User: What surface of fluoroacetyl-CoA thioesterase does this minibinder cover?

Reply: Mostly strands and neighbouring loops, which the binder meets with its own strands. The structures and binding outcomes here are computed predictions, not measurements.

User: These are the sequences.

Target: MSLHEGMRFERAWRVTAAEAADRHGNPFVHALTTPVVIEWIEETATAGVQPYLPDGQGTVGSIIRMRHVAPTPIGLMVKVAATLTRIDGRRLVFQIDAFDEMEKIAECEHERVIVDLARFHEKARRKEAAAKTT

Starting binder, our first baseline: MRKVFEELDAFLAQIARSSKLYKKLSNGTELEFDRENGAWLQVRYKNGEVRTFLYHEKTKKFYVFDDDKRTLITAEEVAEIIKKRIEQ

The predicted pose of the binder on its target:
């Protein structure tokens, strides 16, 4: 099986106190925080396509353009629905929506790049090594 | 095909009395229901696509968003959605 345009991947989470904005640097807001929605978006896209990649490959995020349009209180379920809209070489383009139990709460255009994991990590290792010698 | 649909119908008939339930259908479709860590039904189709239905415990129905409009549908209606996708 290989990836093709139009494939859909969906995941769901319950909002707990750990996902609220007051636990993520915004003490005045007691609802699902935007950074966690972003995390769930990336997790959905990553997990969806990973099984179709050759061994030693993964994806990394390159673009995320999200509008978080409605609040979700602690206790509700959230669904993230990702559609793989375009495959352009190693570049994967997604349209991703999130819904709580009542309405759409986010819409997002997200891009991920297929990378060779060893090569990707070697670049990071070179920076680590260089920093130690300075 | 009839065996797969019978397996699916049997799975969905059990969800109301289960907190977690998993089944791999004979065609390779995987079904997972979880009311312990969340409230959802997840379907992984043979081609790897994943559909997730949020579960409303009080009514024993599932949330569906169609052009961003929410509706609640029955387990039987969920079964029809899954069967239709399997046939594609």
């Amino acid at each position: 099986m290989s990836l093709h345009e139009g494939m859909r991947f969906e995941r769901a989470w319950r909002v707990t106190a750990a996902e609220a904005a007051d636990r993520h640097g915004n003490p005045f807001v007691h609802a699902l925080t935007t950074p966690v929605v972003i995390e769930w978006i990336e997790e959905t896209a990553t997990a969806g396509v990973q099984p179709y990649l050759p061994d030693g490959q993964g994806t990394v995020g390159s673009i995320i353009r999200m509008r978080h349009v409605a609040p979700t209180p602690i206790g509700l379920m959230v669904k993230v629905a990702a559609t793989l809209t375009r495959i352009d070489g190693r570049r994967l383009v997604f349209q991703i929506d999130a819904f709580d139990e009542m309405e759409k709460i986010a819409e997002c255009e997200h891009e991920r790049v297929i990378v060779d994991l060893a090569r990707f990590h070697e670049k990071a290792r070179r920076k680590e090594a260089a920093a130690k010698t300075t | 095909m009839r065996k797969v649909f019978e397996e699916l119908d049997a799975f969905l008939a059990q969800i109301a009395r289960s907190s977690k339930l998993y089944k791999k259908l004979s065609n390779g479709t995987e079904l997972e229901f979880d009311r312990e860590n969340g409230a959802w039904l997840q379907v992984r189709y043979k081609n790897g696509e994943v559909r997730t239905f949020l579960y409303h415990e009080k009514t024993k129905k599932f949330y569906v968003f169609d052009d961003d409009k929410r509706t609640l549908i029955t387990a039987e209606e969920v079964a029809e959605i899954i069967k239709k996708r399997i046939e594609q």

What happens with the binder mutations L54V and F65M?

Reply: L54 rests on target M77, V78 and K79, and F65 on target F99, M102 and E103. Predicted binding is weaker. V54 reaches only M77, while M65 shifts toward target V78, K79 and D100, keeping F99. The smaller side chains may fill this surface less well.

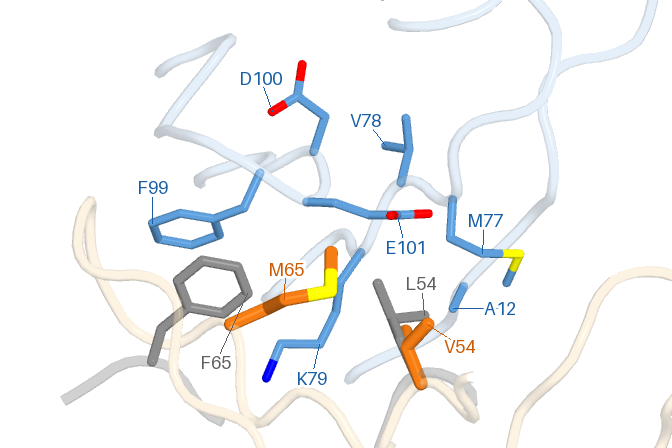
F65M and L54V near target M77, K79 and F99, with the old binder overlaid on the new pose, old side chains gray, new ones orange and target residues blue. These views use one predicted model apiece and draw its polar contacts as dashes; some don't hold up in repeat predictions, and the text doesn't count them.

User: What about A39N, K46F and D68E?

Reply: A39 touches target M77, K46 has no steady partner, and D68 forms a salt bridge with target K104. This candidate also has weaker predicted binding. Those contacts survive, but E68 lies near target E107, suggesting repulsion, and binder L54 loses target V78.

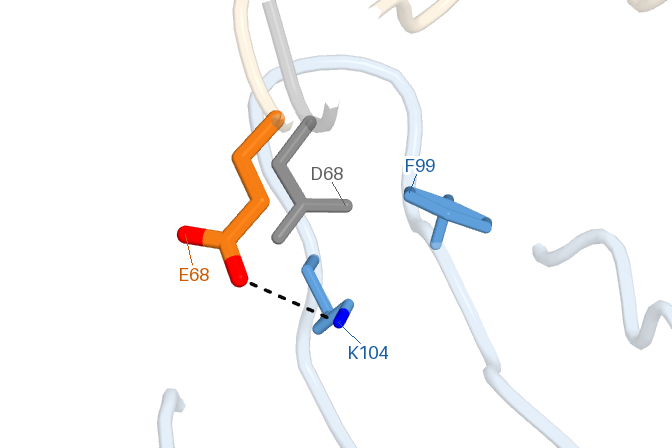
D68E beside target F99 and K104.

User: And N37D, T52I and D68N?

Reply: N37 grazes target R14, T52 hydrogen-bonds and packs with target E10 and K79, and D68 pairs with target K104. Predicted binding is stronger, making this the baseline. I52 gives up threonine's side-chain hydrogen bond but keeps the backbone ones and adds packing on target R11. D37 still grazes R14, and N68 hydrogen-bonds to K104. The added packing may help, though no mutation is isolated.

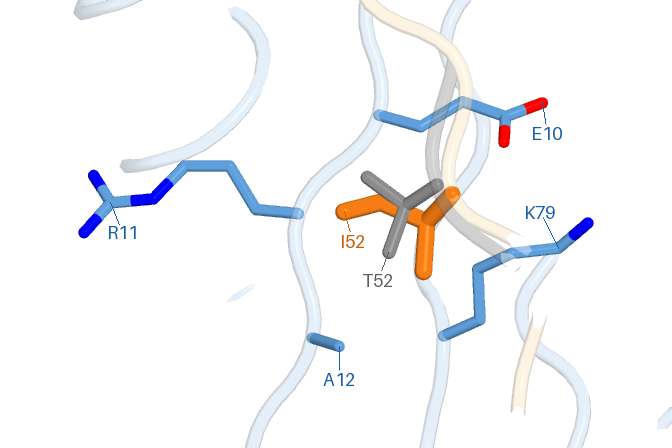
T52I among target E10, R11 and K79.

User: How do N47D and V50P fare?

Reply: N47's backbone hydrogen-bonds to target Y52, and V50 pairs backbone to backbone with target R8 and E10. Predicted binding is far weaker, with no reliable placement of the binder. Proline lacks an amide hydrogen, so it probably disrupts the strand pairing.

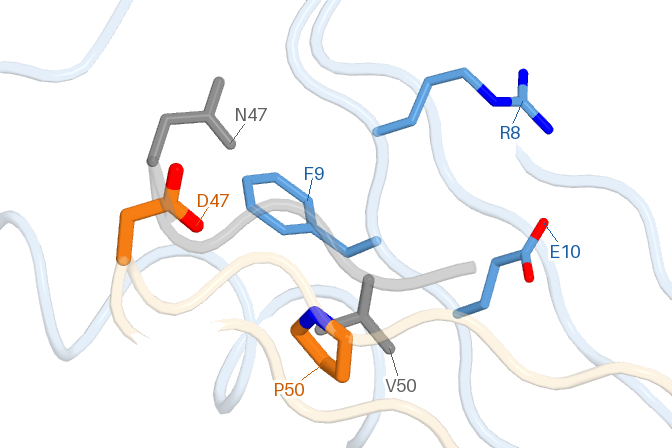
V50P and N47D, with target R8, F9 and E10.

User: What do E49D and R70K do?

Reply: E49 lies against target M7 and R8 and hydrogen-bonds to R8's backbone. R70 bonds to target E101's backbone and touches M102. The pair makes predicted binding much weaker. D49 keeps its hydrogen bond but not its packing, K70 keeps only M102, and binder N47 releases target Y52. Both replacements may be too short.

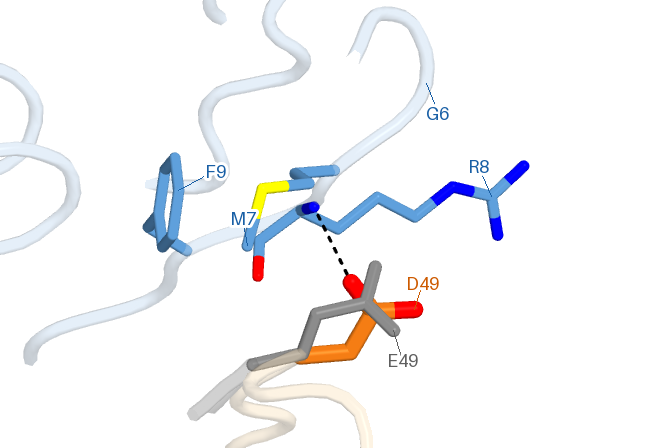
E49D near target M7 and R8.

User: Suppose we take D37E and L54E?

Reply: D37 skims target R14, and L54 sits on target M77 and K79. Predicted binding becomes far weaker, and no dependable pose emerges. A charge against the nonpolar M77 is a plausible cause.

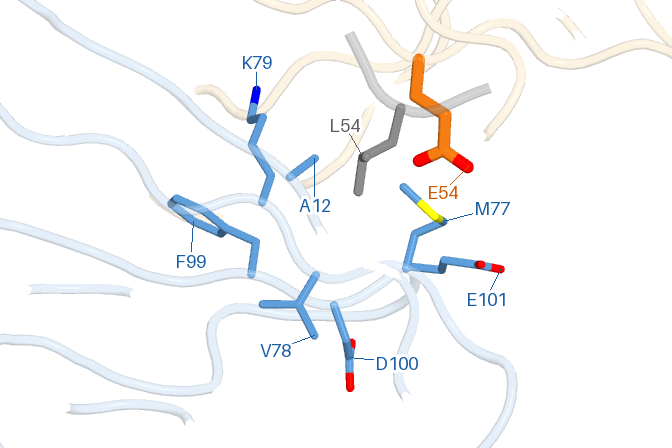
L54E with target M77, V78 and K79.

User: What about E49S with F65L?

Reply: E49 contacts target M7 and R8, while F65 spans target F99, M102 and E103. The prediction is much weaker binding. S49 holds R8 but loses M7, L65 retains only F99, and binder N47 again releases target Y52. Lost reach at either position could explain it.

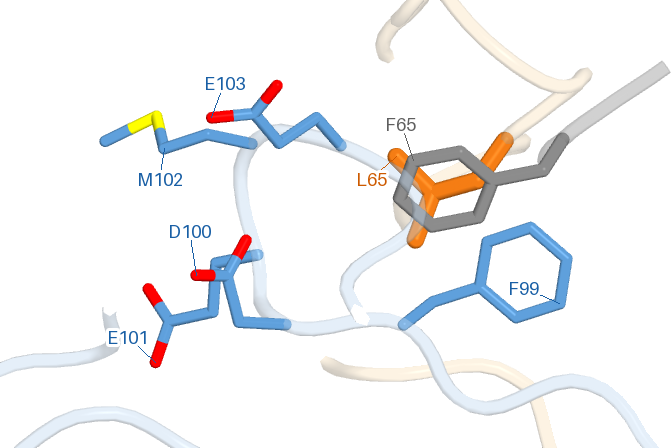
F65L near target F99, M102 and E103.

User: And N47L, V50D and I52H?

Reply: N47 bonds to target Y52, V50 pairs with target R8 and E10, and I52 packs on target E10, R11 and K79. Predicted binding is far weaker, with no trustworthy pose. Aspartate favors strands poorly and might repel E10, but the cause is unresolved.

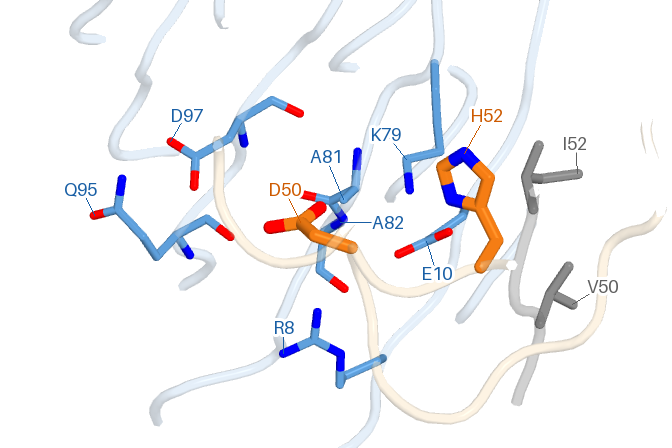
I52H and V50D overlaid on the earlier pose, near target R8, E10 and K79.

User: What comes of I52V and N68D?

Reply: I52 contacts target E10, R11 and K79, and N68 hydrogen-bonds to target K104. Stronger predicted binding makes this candidate the baseline. V52 keeps the same contacts, while D68 restores the salt bridge and packing with K104. Charge pairing may help, or valine may simply fit better.

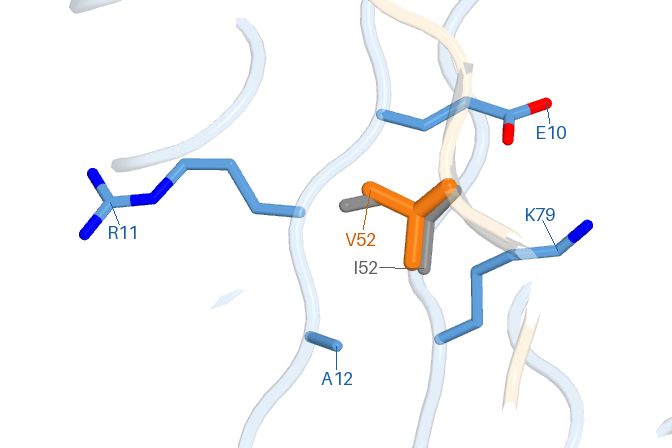
I52V among target E10, R11 and K79.

User: How about L54M and Y63I?

Reply: L54 touches target M77 and K79, and Y63 leans on target E101. Predicted binding is stronger, so both mutations join the baseline. M54 adds target V78, I63 keeps E101, and binder W40 gains target W13, although binder G38 loses its bond to target R14. Flexible, nonpolar methionine may follow this surface better, but I63 could also contribute.

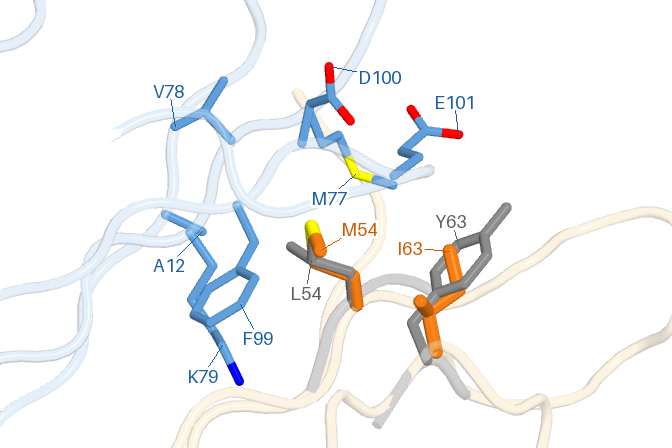
L54M and Y63I near target M77, V78, K79 and E101.

User: What happens with A39V and V52A?

Reply: A39 packs against target M77, and V52 against target E10, R11 and K79. Together the mutations give far weaker predicted binding. V39 hardly meets M77, and A52 loses R11 while keeping its backbone bonds. Alanine probably offers less packing and strand support at 52, and valine may fit poorly at 39.

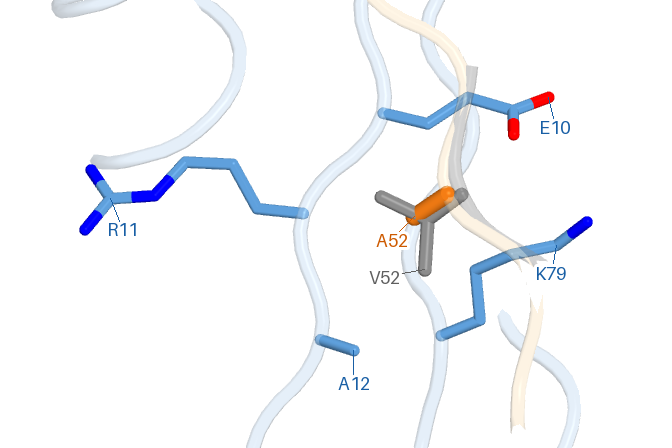
V52A beside target E10, R11 and K79.

User: And N47V with F65I?

Reply: N47's backbone bonds to target Y52, and F65 covers target F99, M102 and E103. Predicted binding is weaker. I65 keeps those partners, but V47 loses the bond, and binder D37, A39 and D68 each give up a contact. Valine may suit the loop less well than asparagine, shifting the binder.

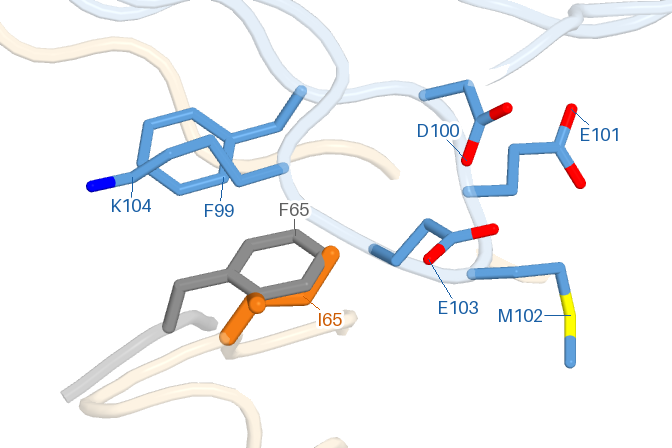
F65I near target F99, M102 and E103.

User: What do D37R and D68L do?

Reply: In this baseline, D37's backbone bonds to target R14, and D68 forms its salt bridge with target K104. Predicted binding is essentially unchanged, and the baseline stays. R37 only brushes R14, while L68 packs on K104. The salt bridge therefore looks replaceable, perhaps by contact with lysine's carbon chain.

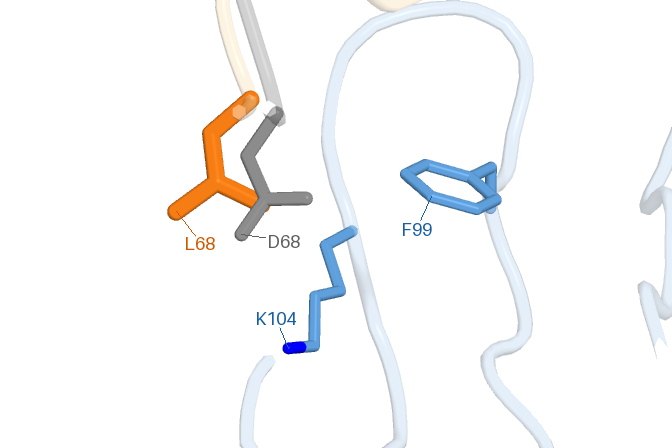
D68L beside target F99 and K104.

User: How do V50W and R51H fare?

Reply: V50 pairs with target R8 and E10, and R51 forms a salt bridge with E10, despite lying near target K79's like charge. The result is weaker predicted binding. W50 packs widely, on target F9, E10, R11, A47 and G48, but loses the backbone bond to E10, and H51 scarcely reaches that residue. Extra packing apparently cannot offset these losses.

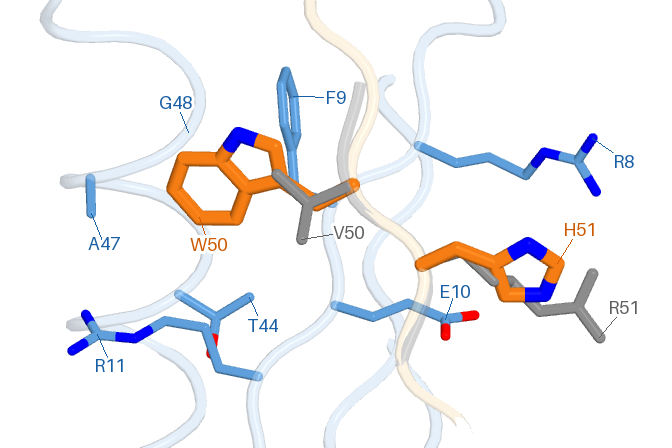
V50W and R51H near target R8, F9, E10 and R11.

User: What about G48S and F65H?

Reply: Binder G48 grazes target F9 and Y52, and F65 lies on target F99, M102 and E103. Predicted binding comes out weaker. S48 packs on Y52, but H65 loses M102, and binder D68 stops packing on target K104. The smaller, more polar ring may cover this patch less well.

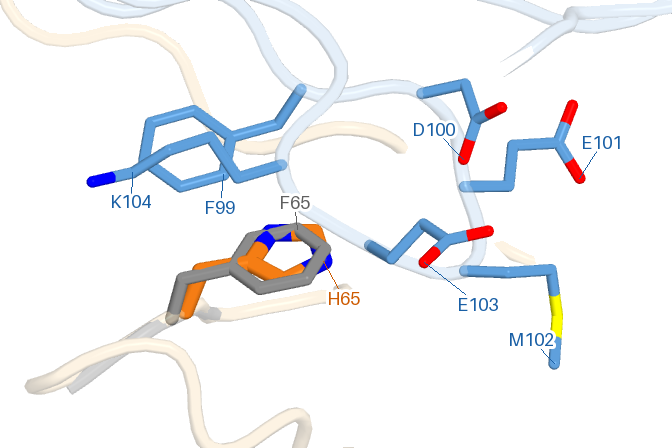
F65H near target F99, M102 and E103.

User: And N47K with M54R?

Reply: N47 bonds to target Y52, and M54 rests on target M77, V78 and K79. Predicted binding is far weaker, with no convincing pose. As with glutamate, a charge at 54 probably suits this patch poorly, though K47 may share responsibility.

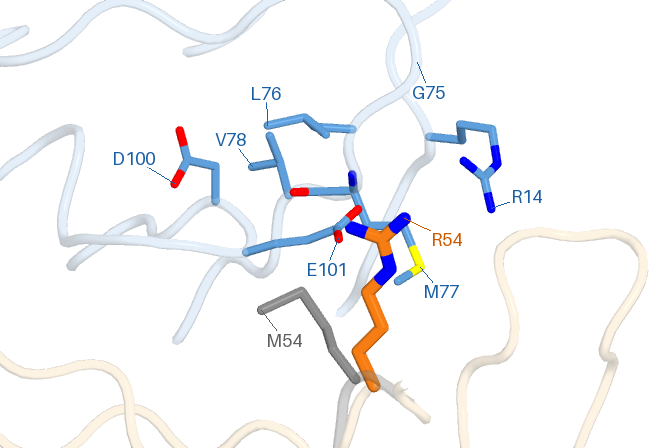
M54R overlaid on the earlier pose, near target M77, V78 and E101.

User: Which design is best overall?

Reply: The baseline carrying N37D, T52V, L54M and Y63I, with D68 restored. Its predicted binding is far stronger than the starting binder's, and its modelled interface is confident.

Final binder: MRKVFEELDAFLAQIARSSKLYKKLSNGTELEFDREDGAWLQVRYKNGEVRVFMYHEKTKKFIVFDDDKRTLITAEEVAEIIKKRIEQ

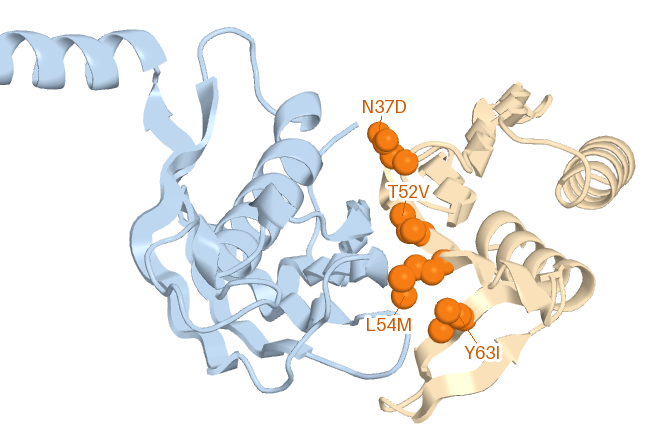
The final complex, with the target pale blue, the binder pale orange and side chains that differ from the start as orange spheres.

User: What does this target want from a binder?

Reply: The predictions favor a strand paired with target R8 and E10, carrying long E49 against target M7, compact V50, R51 for the E10 salt bridge, and branched, nonpolar V52 reaching target R11. Around target M77, they favor small A39 and flexible, uncharged M54, alongside the unvaried W40. Binder F65 suits target F99, M102 and E103, with I63 and R70 at target E101, while N47 holds target Y52. Binder positions 37 and 68 appear more tolerant.

Because mutations come in groups, individual effects remain inferences. Still, the predictions argue against proline, aspartate or great bulk at binder position 50, charge at 54, shortening 49, alanine at 52, and replacing N47 or F65.